Sequence changes in a minibinder against a bdelloid LTD domain-containing protein

The binder covers a surface built mainly from β-strands on its target, an LTD domain-containing protein from Bdelloidea. The third strand of this 69-residue minibinder pairs with a target strand through backbone hydrogen bonds, setting its side chains among basic, aromatic and aliphatic neighbours. Binding has not been measured, and all structures and outcomes described here are computed predictions.

Target sequence: MIDDDIDNEELTHTKTVFRRHSKGSVMFSGCSPSGDVIVIDNISSTKSYDLTGWYIERQTDAHSFLRYTFTNNFIIPPWTTIELWSSSAANRTMPNDVEYNQSSKSIEKHQEQQQQQQQQSFVRVKTKLLTWNTGLQWSINRLMDSNGHERAIFTHRTLTSIEQEKEE

Starting binder: MSAFTVEEVKELVKKNPNAKVELYKKDGYWYVDVIFRKDDDDDFELSEYMFPYKTEKEAKKAFEEITSN

Modelled complex:
């Protein structure tokens, strides 16, 4: 009974951390390590944000770098979560291909119905990206406004005891 | 890319008494979630550190570490 507790102490300090930071109400909800989906929230209960010209930059431990730019008058309504699916992941999970255009009117109409029911809105967007790229050990995901200023960041990093000893 | 350990986040919590520390299960993992929120007029900012663990025992240990004096 007593001896089992010692074996678990070292694992809690070396494993994984997800970190995010936002300046404003538009933020990352998640950025999958697999590269299947990136999720953005607007947590404002009252304000819409025009993301047109904003972009996501993603860098991973596979030395990949990717930029995705919001186009076509992309507005995120209040209390709305937008899932940005890679096309490969969307085709795997939604084979009947409901393509969501990046249209603010379609997102706005869906959000209005959800607000009348006092529910948070979820919208799926199938992007033209084949993948967001896999980040097994780490990824850095930045949401940039149209002037190139960082509005949000989401990172993950998985460390092992060996990897912590590799720092110089 | 910097990584934050439980010890480093504990020091941040000590310096910011408004930090919120939560323990919950999501998608097959147990999370210790540390949230720093600044809500000054239109200057909303959020910083958040999420530590996933495979077991509740591991997560509770980290939670106690972060919330202890």
């Amino acid at each position: 009974m007593i001896d089992d507790d010692i074996d678990n102490e070292e694992l809690t300090h070396t494993k994984t951390v997800f970190r995010r930071h936002s300046k404003g109400s538009v933020m990352f909800s998640g950025c999958s390590p697999s590269g299947d989906v990136i999720v953005i929230d607007n947590i404002s209960s009252t304000k819409s944000y025009d993301l047109t010209g904003w972009y996501i930059e993603r860098q991973t431990d596979a030395h990949s770098f990717l930029r995705y730019t919001f186009t076509n008058n992309f507005i995120i309504p209040p209390w709305t979560t937008i899932e940005l699916w890679s096309s490969s992941a969307a085709n795997r999970t939604m084979p009947n291909d409901v393509e969501y255009n990046q249209s603010s009117k379609s997102i706005e109409k869906h959000q209005e119905q959800q607000q009348q029911q006092q529910q948070q809105s979820f919208v799926r967007v199938k992007t033209k990206l084949l993948t967001w790229n896999t980040g097994l050990q780490w990824s850095i995901n930045r949401l940039m406004d149209s002037n190139g200023h960082e509005r949000a960041i989401f990172t993950h990093r998985t460390l092992t005891s060996i990897e912590q000893e590799k720092e110089e | 890319m910097s990584a934050f350990t439980v010890e480093e986040v504990k020091e941040l919590v000590k310096k910011n008494p408004n930090a919120k520390v939560e323990l919950y299960k999501k998608d097959g993992y147990w999370y210790v979630d540390v949230i720093f929120r600044k809500d000054d007029d239109d200057d909303f900012e959020l910083s958040e550190y999420m530590f996933p663990y495979k077991t509740e025992k591991e997560a509770k240990k980290a939670f106690e570490e972060i919330t202890s004096n």

Each mutant is made from and compared with the reference, the best design so far, which at first is the starting binder. Changes always refer to binder residues.

(1) Glu48→Trp + Met50→Ser + Lys61→Gly. In the pairing strand, Glu48 forms a salt bridge with target Arg20 and Met50 lies against target Phe18. Lys61, in the second helix, has no lasting target contact. Predicted binding is greatly reduced, and the binder cannot be placed reliably. Loss of the charge pair and of nonpolar packing are both plausible causes, but they cannot be separated here.

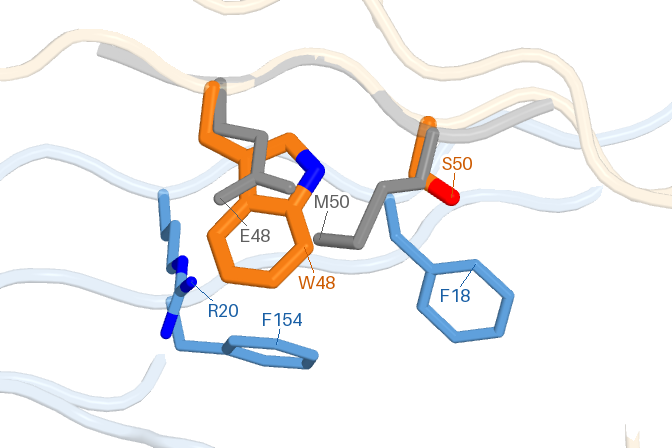
Glu48→Trp + Met50→Ser overlaid on the reference pose near target Phe18 and Arg20, with old side chains gray, new ones orange and target residues blue. Throughout, dashed lines are the polar contacts of just the one model drawn; the discussion ignores those that don't recur across predictions.

(2) Tyr31→His + Tyr49→Glu + Tyr53→Gly. Of these strand tyrosines, only Tyr49 steadily touches the target, at Arg19. The mutant shows sharply reduced predicted binding and no dependable pose. Glutamate may be a poor substitute for a ring lying against arginine, despite its complementary charge, and glycine may loosen the strand.

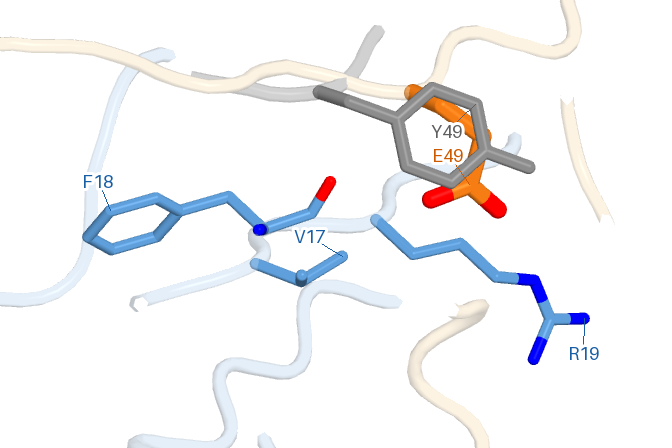
Tyr49→Glu beside target Val17, Phe18 and Arg19.

(3) Phe44→Asn + Ser47→Trp + Tyr49→Val. Along the pairing strand, Phe44 covers target Gly24, Met27 and Ile43, Ser47 hydrogen-bonds to target His21, and Tyr49 rests on target Arg19. Predicted binding is strongly reduced. The complex becomes uncertain, perhaps because aromatic packing is lost while a bulky ring replaces a small hydrogen-bonding group.

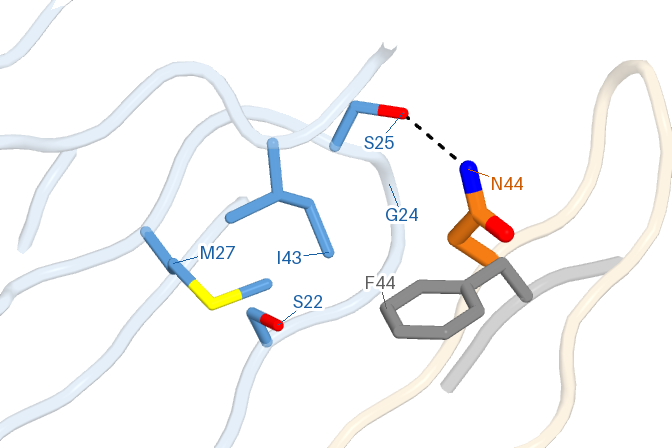
Phe44→Asn near target Gly24, Met27 and Ile43.

(4) Ala3→Asp + Leu46→Gln. Ala3, in the N-terminal loop, has no steady partner, whereas strand residue Leu46 leans on target Arg20. Together the changes reduce predicted binding. Asp3 gains a salt bridge to target Arg157, and Gln46 keeps the backbone bonds to target His21 and Ser22 but leaves Arg20. The lost packing probably outweighs the new charge pair.

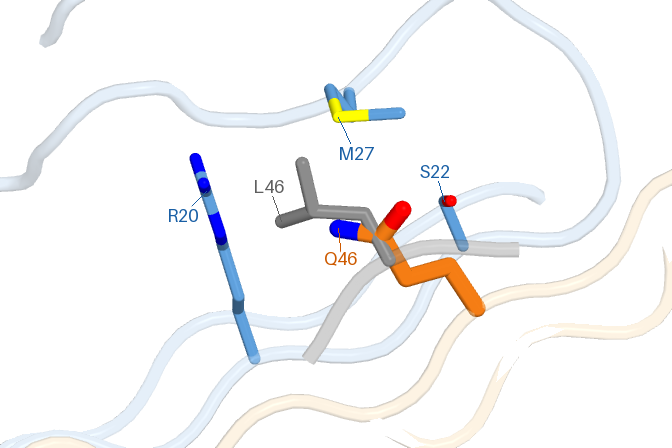
Leu46→Gln with target Arg20, Ser22 and Met27.

(5) Phe51→Ile. This phenylalanine projects from the pairing strand onto target Val17. Predicted binding is reduced. Isoleucine only grazes target Lys15 and Val17, suggesting that a nonpolar side chain also needs the ring's reach.

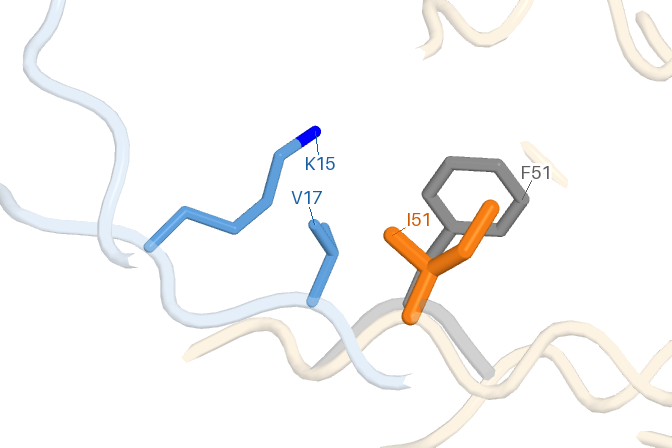
Phe51→Ile near target Lys15 and Val17, with the reference overlaid on the mutant pose.

(6) Phe51→His. A different ring replaces the one resting on target Val17. The result is greatly reduced predicted binding. No reliable pose emerges, possibly because the smaller, polar imidazole is a poor partner for valine.

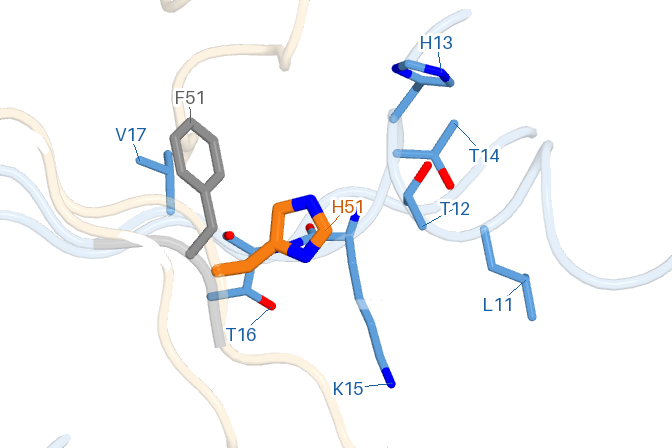
Phe51→His overlaid on the reference pose beside target Leu11 through Val17.

(7) Ser47→Tyr + Tyr49→Arg. Ser47 hydrogen-bonds to target His21, and Tyr49, on the same strand face, meets target Arg19. Predicted binding is severely reduced, and the binder's placement is uncertain. Tyrosine may crowd the histidine, and the new arginine may repel the target's.

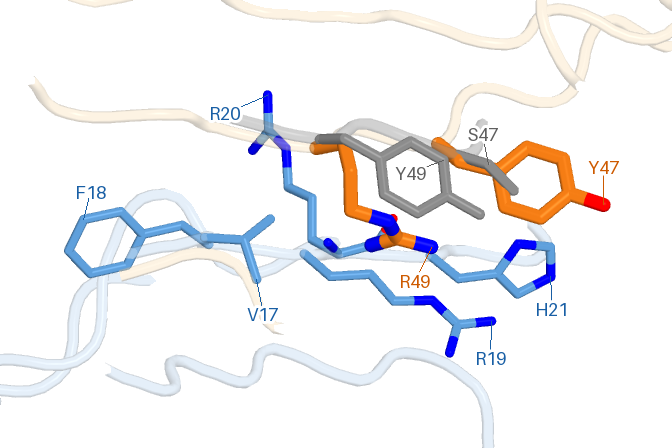
Ser47→Tyr + Tyr49→Arg overlaid on the reference pose near target Arg19 and His21.

(8) Tyr31→Phe. This removes a hydroxyl from a second-strand residue with no steady target contact. Predicted binding is improved, and the mutant becomes the reference. Phe31 likewise stays off the target, although binder Phe4 now also reaches target Val17. The effect may be indirect, since contacts at position 31 do not explain it.

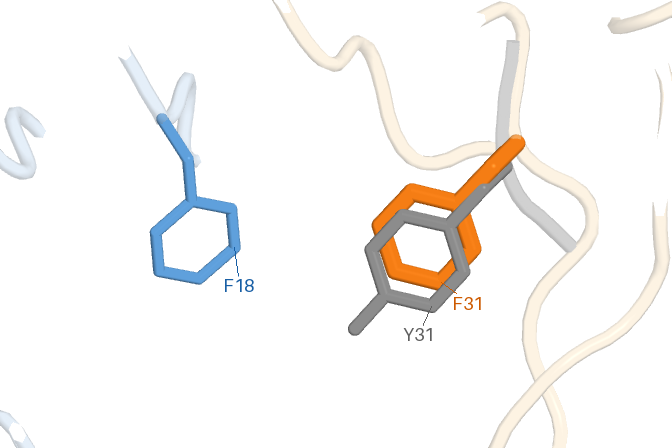
Tyr31→Phe with target Phe18.

(9) Phe51→Leu. The ring against target Val17 gives way to a branched aliphatic chain. This greatly reduces predicted binding. The pose shifts, Leu51 holds no lasting contact, and binder Phe4 also loses target Val17. Taken with the isoleucine and histidine mutants, this suggests that the site favors a large nonpolar ring.

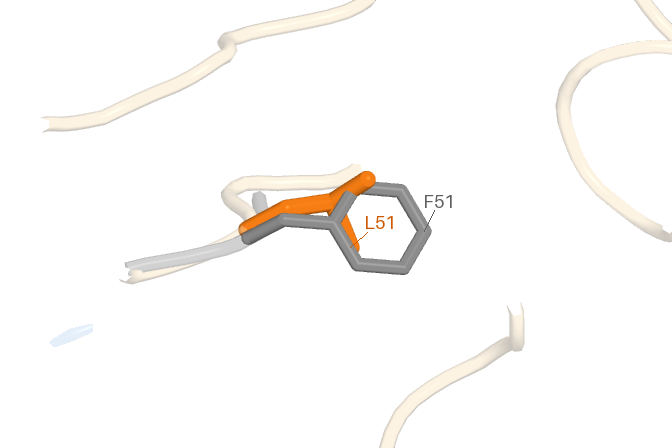
Phe51→Leu with the reference overlaid on the mutant pose and no target residue near enough to draw.

(10) Glu48→Arg. The change reverses the charge of the residue salt-bridged to target Arg20. Predicted binding is sharply reduced, with no well-defined complex. Repulsion presumably replaces attraction, and the first mutant, which also lacks this acid, is consistent with a need for the bridge.

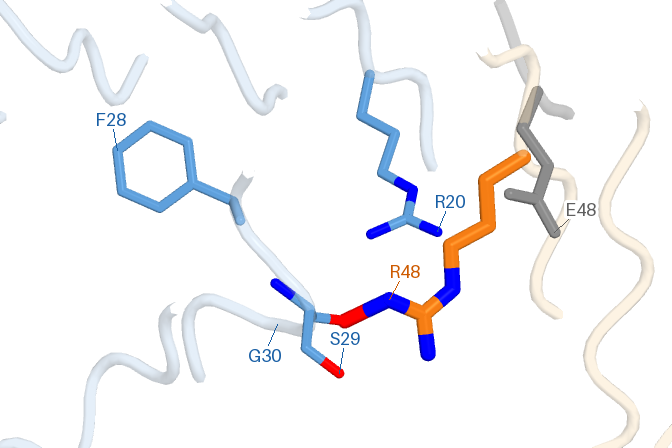
Glu48→Arg near target Arg20, Phe28 and Ser29.

(11) Ser2→Ala + Glu8→Ser + Glu45→Arg. Loop residue Ser2 brushes target Arg19, and Glu8 in the first helix has no steady partner. Strand residue Glu45 hydrogen-bonds to target His21 and lies against target Lys23. Predicted binding is much reduced, and the pose is unresolved. Placing arginine beside that lysine is a likely cause, though this change is not tested alone.

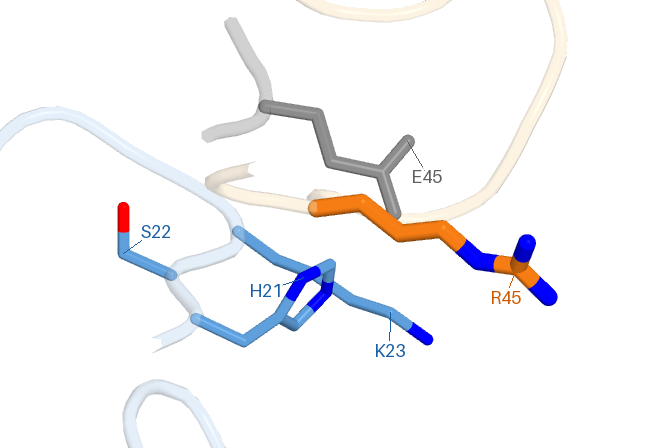
Glu45→Arg overlaid on the reference pose near target His21, Ser22 and Lys23.

(12) Leu46→Val. The side chain lying against target Arg20 is shortened. The mutant has reduced predicted binding. As with glutamine, the backbone bonds survive but the Arg20 contact disappears, so both length and nonpolar character appear to matter.

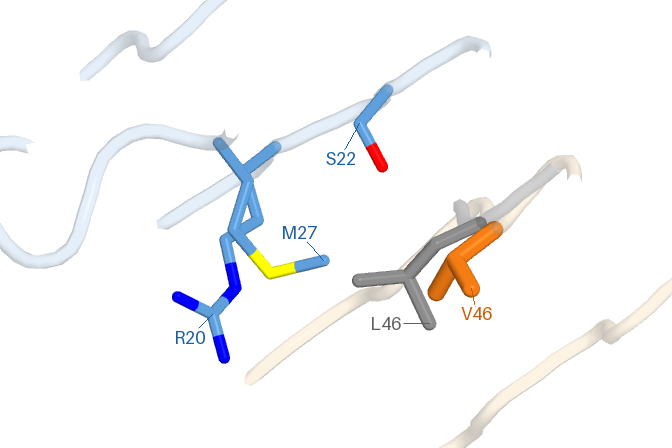
Leu46→Val with target Arg20, Ser22 and Met27.

(13) Phe4→Pro. From the N-terminal loop, Phe4 covers target Val17 and Arg19. A large reduction in predicted binding follows. Proline only skims Val17, while binder Ala3 settles against target Val17 and Arg157. That small side chain apparently cannot make up for the ring, and proline may also constrain the loop.

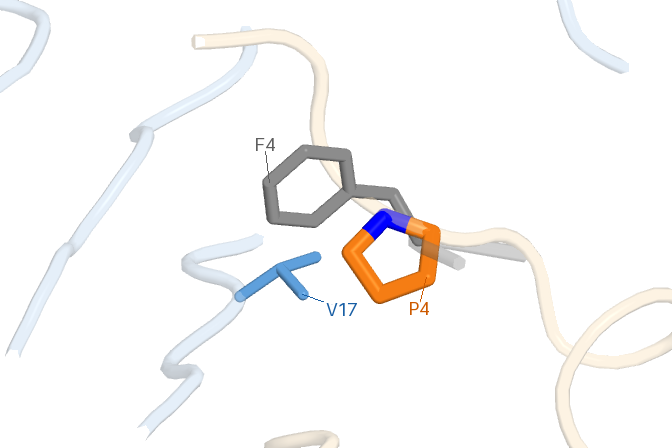
Phe4→Pro near target Val17, with the reference overlaid on the mutant pose.

(14) Ser2→Ile + Pro52→Arg. Ser2 has only marginal contact with target Arg19, and Pro52, late in the pairing strand, sits on target Thr16. Predicted binding is greatly improved, and both changes enter the reference. Ile2 nestles against target Trp138, Ile140 and Thr155. Arg52 forms hydrogen bonds with target Thr16, including one between backbones, and lies along target Thr16 and Phe18. Isoleucine plausibly buries a largely nonpolar patch, while arginine supplies the backbone NH that proline lacks and extends the pairing. Their separate contributions are unknown.

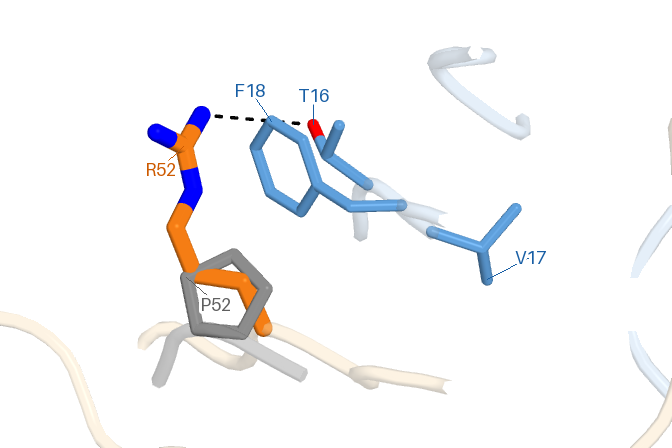
Pro52→Arg beside target Thr16, Val17 and Phe18.

(15) Glu7→Lys. Glu7 sits in the first helix without a steady target partner. Predicted binding is essentially unchanged, so the reference stands. Lys7 just reaches target Glu168, binder Thr5 meets target Glu167, and binder Ile2 loses target Thr155. These peripheral differences seem to be minor or to cancel.

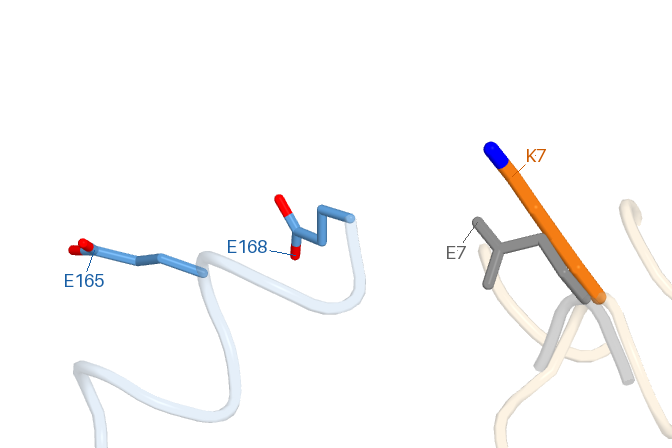
Glu7→Lys with target Glu165 and Glu168.

(16) Phe44→Trp + Met50→Arg. Phe44 contacts target Gly24, Met27 and Ile43, and Met50 contacts target Phe18. Predicted binding is reduced. In a shifted pose, both positions keep their backbone bonds, but Trp44 packs against Ile43 alone. Arg50 stays on Phe18 while bringing positive charge close to target Arg20. Excess bulk, repulsion or both may be responsible.

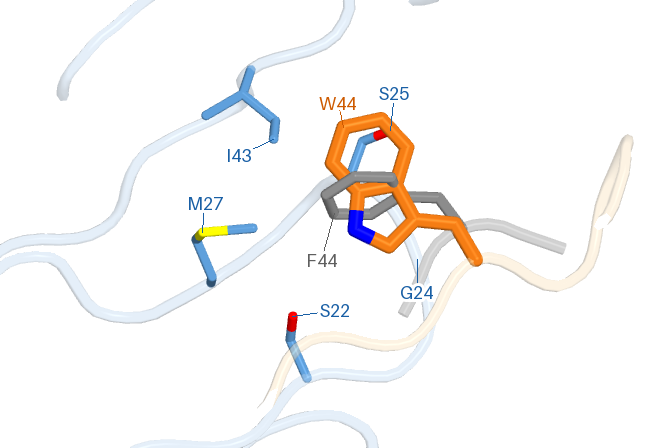
Phe44→Trp near target Gly24, Met27 and Ile43.

(17) Phe44→Leu + Met50→Leu + Lys54→Pro. Phe44 and Met50 have the contacts just described, and Lys54, in the loop after the strand, lightly touches target Thr14. The combination improves predicted binding and becomes the reference. Leu44 fits against target Gly24, Ser25 and Ile43, Leu50 retains target Phe18, and Pro54 rests on target His13. The leucines probably preserve packing without added bulk or charge, and proline may steady the loop, but no single change can be credited.

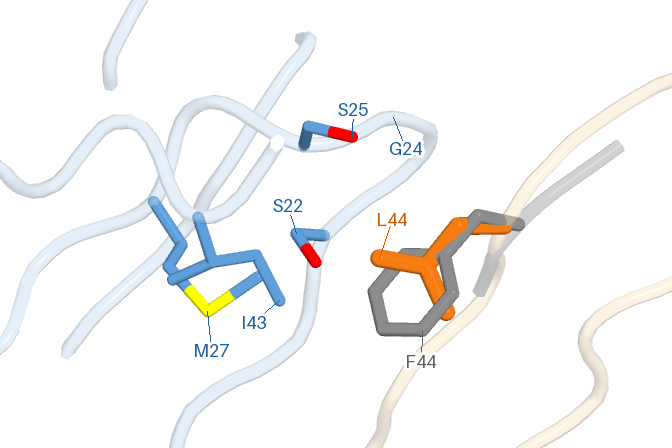
Phe44→Leu near target Gly24, Ser25 and Ile43.

The best design overall is mutant 17, which carries Ser2→Ile + Tyr31→Phe + Phe44→Leu + Met50→Leu + Pro52→Arg + Lys54→Pro. Its predicted binding is greatly improved over the start, and its interface is modelled with confidence.

Final binder: MIAFTVEEVKELVKKNPNAKVELYKKDGYWFVDVIFRKDDDDDLELSEYLFRYPTEKEAKKAFEEITSN

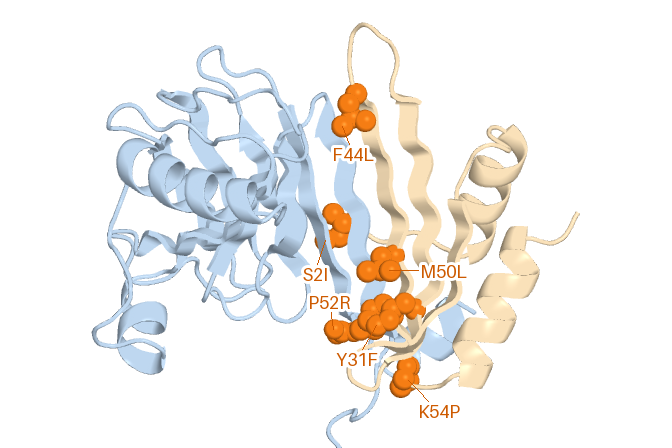
The final complex, with the target pale blue, the binder pale orange and side chains that differ from the start as orange spheres.

The predictions favor a binder strand, spanning positions 44 to 52, that pairs with the target backbone from Gly24 to Thr16 and offers a backbone NH at position 52. They favor acidic residues at 48 and probably 45, facing target Arg20 and His21, along with leucine at 46 and phenylalanine at 51 against target Val17. Combined changes point less firmly to moderately sized nonpolar residues at 44 and 50, a small hydrogen-bonding residue at 47 and tyrosine at 49 against target Arg19.

Outside the strand, the favored binder keeps Phe4 over target Val17 and Arg19, places Ile2 by target Trp138 and Ile140, and carries Phe31 away from the interface. The predictions argue against positive charge at binder position 48 and probably at 45, 49 and 50, against bulky rings at 47 or tryptophan at 44, and against giving up the phenyl rings at 4 and 51.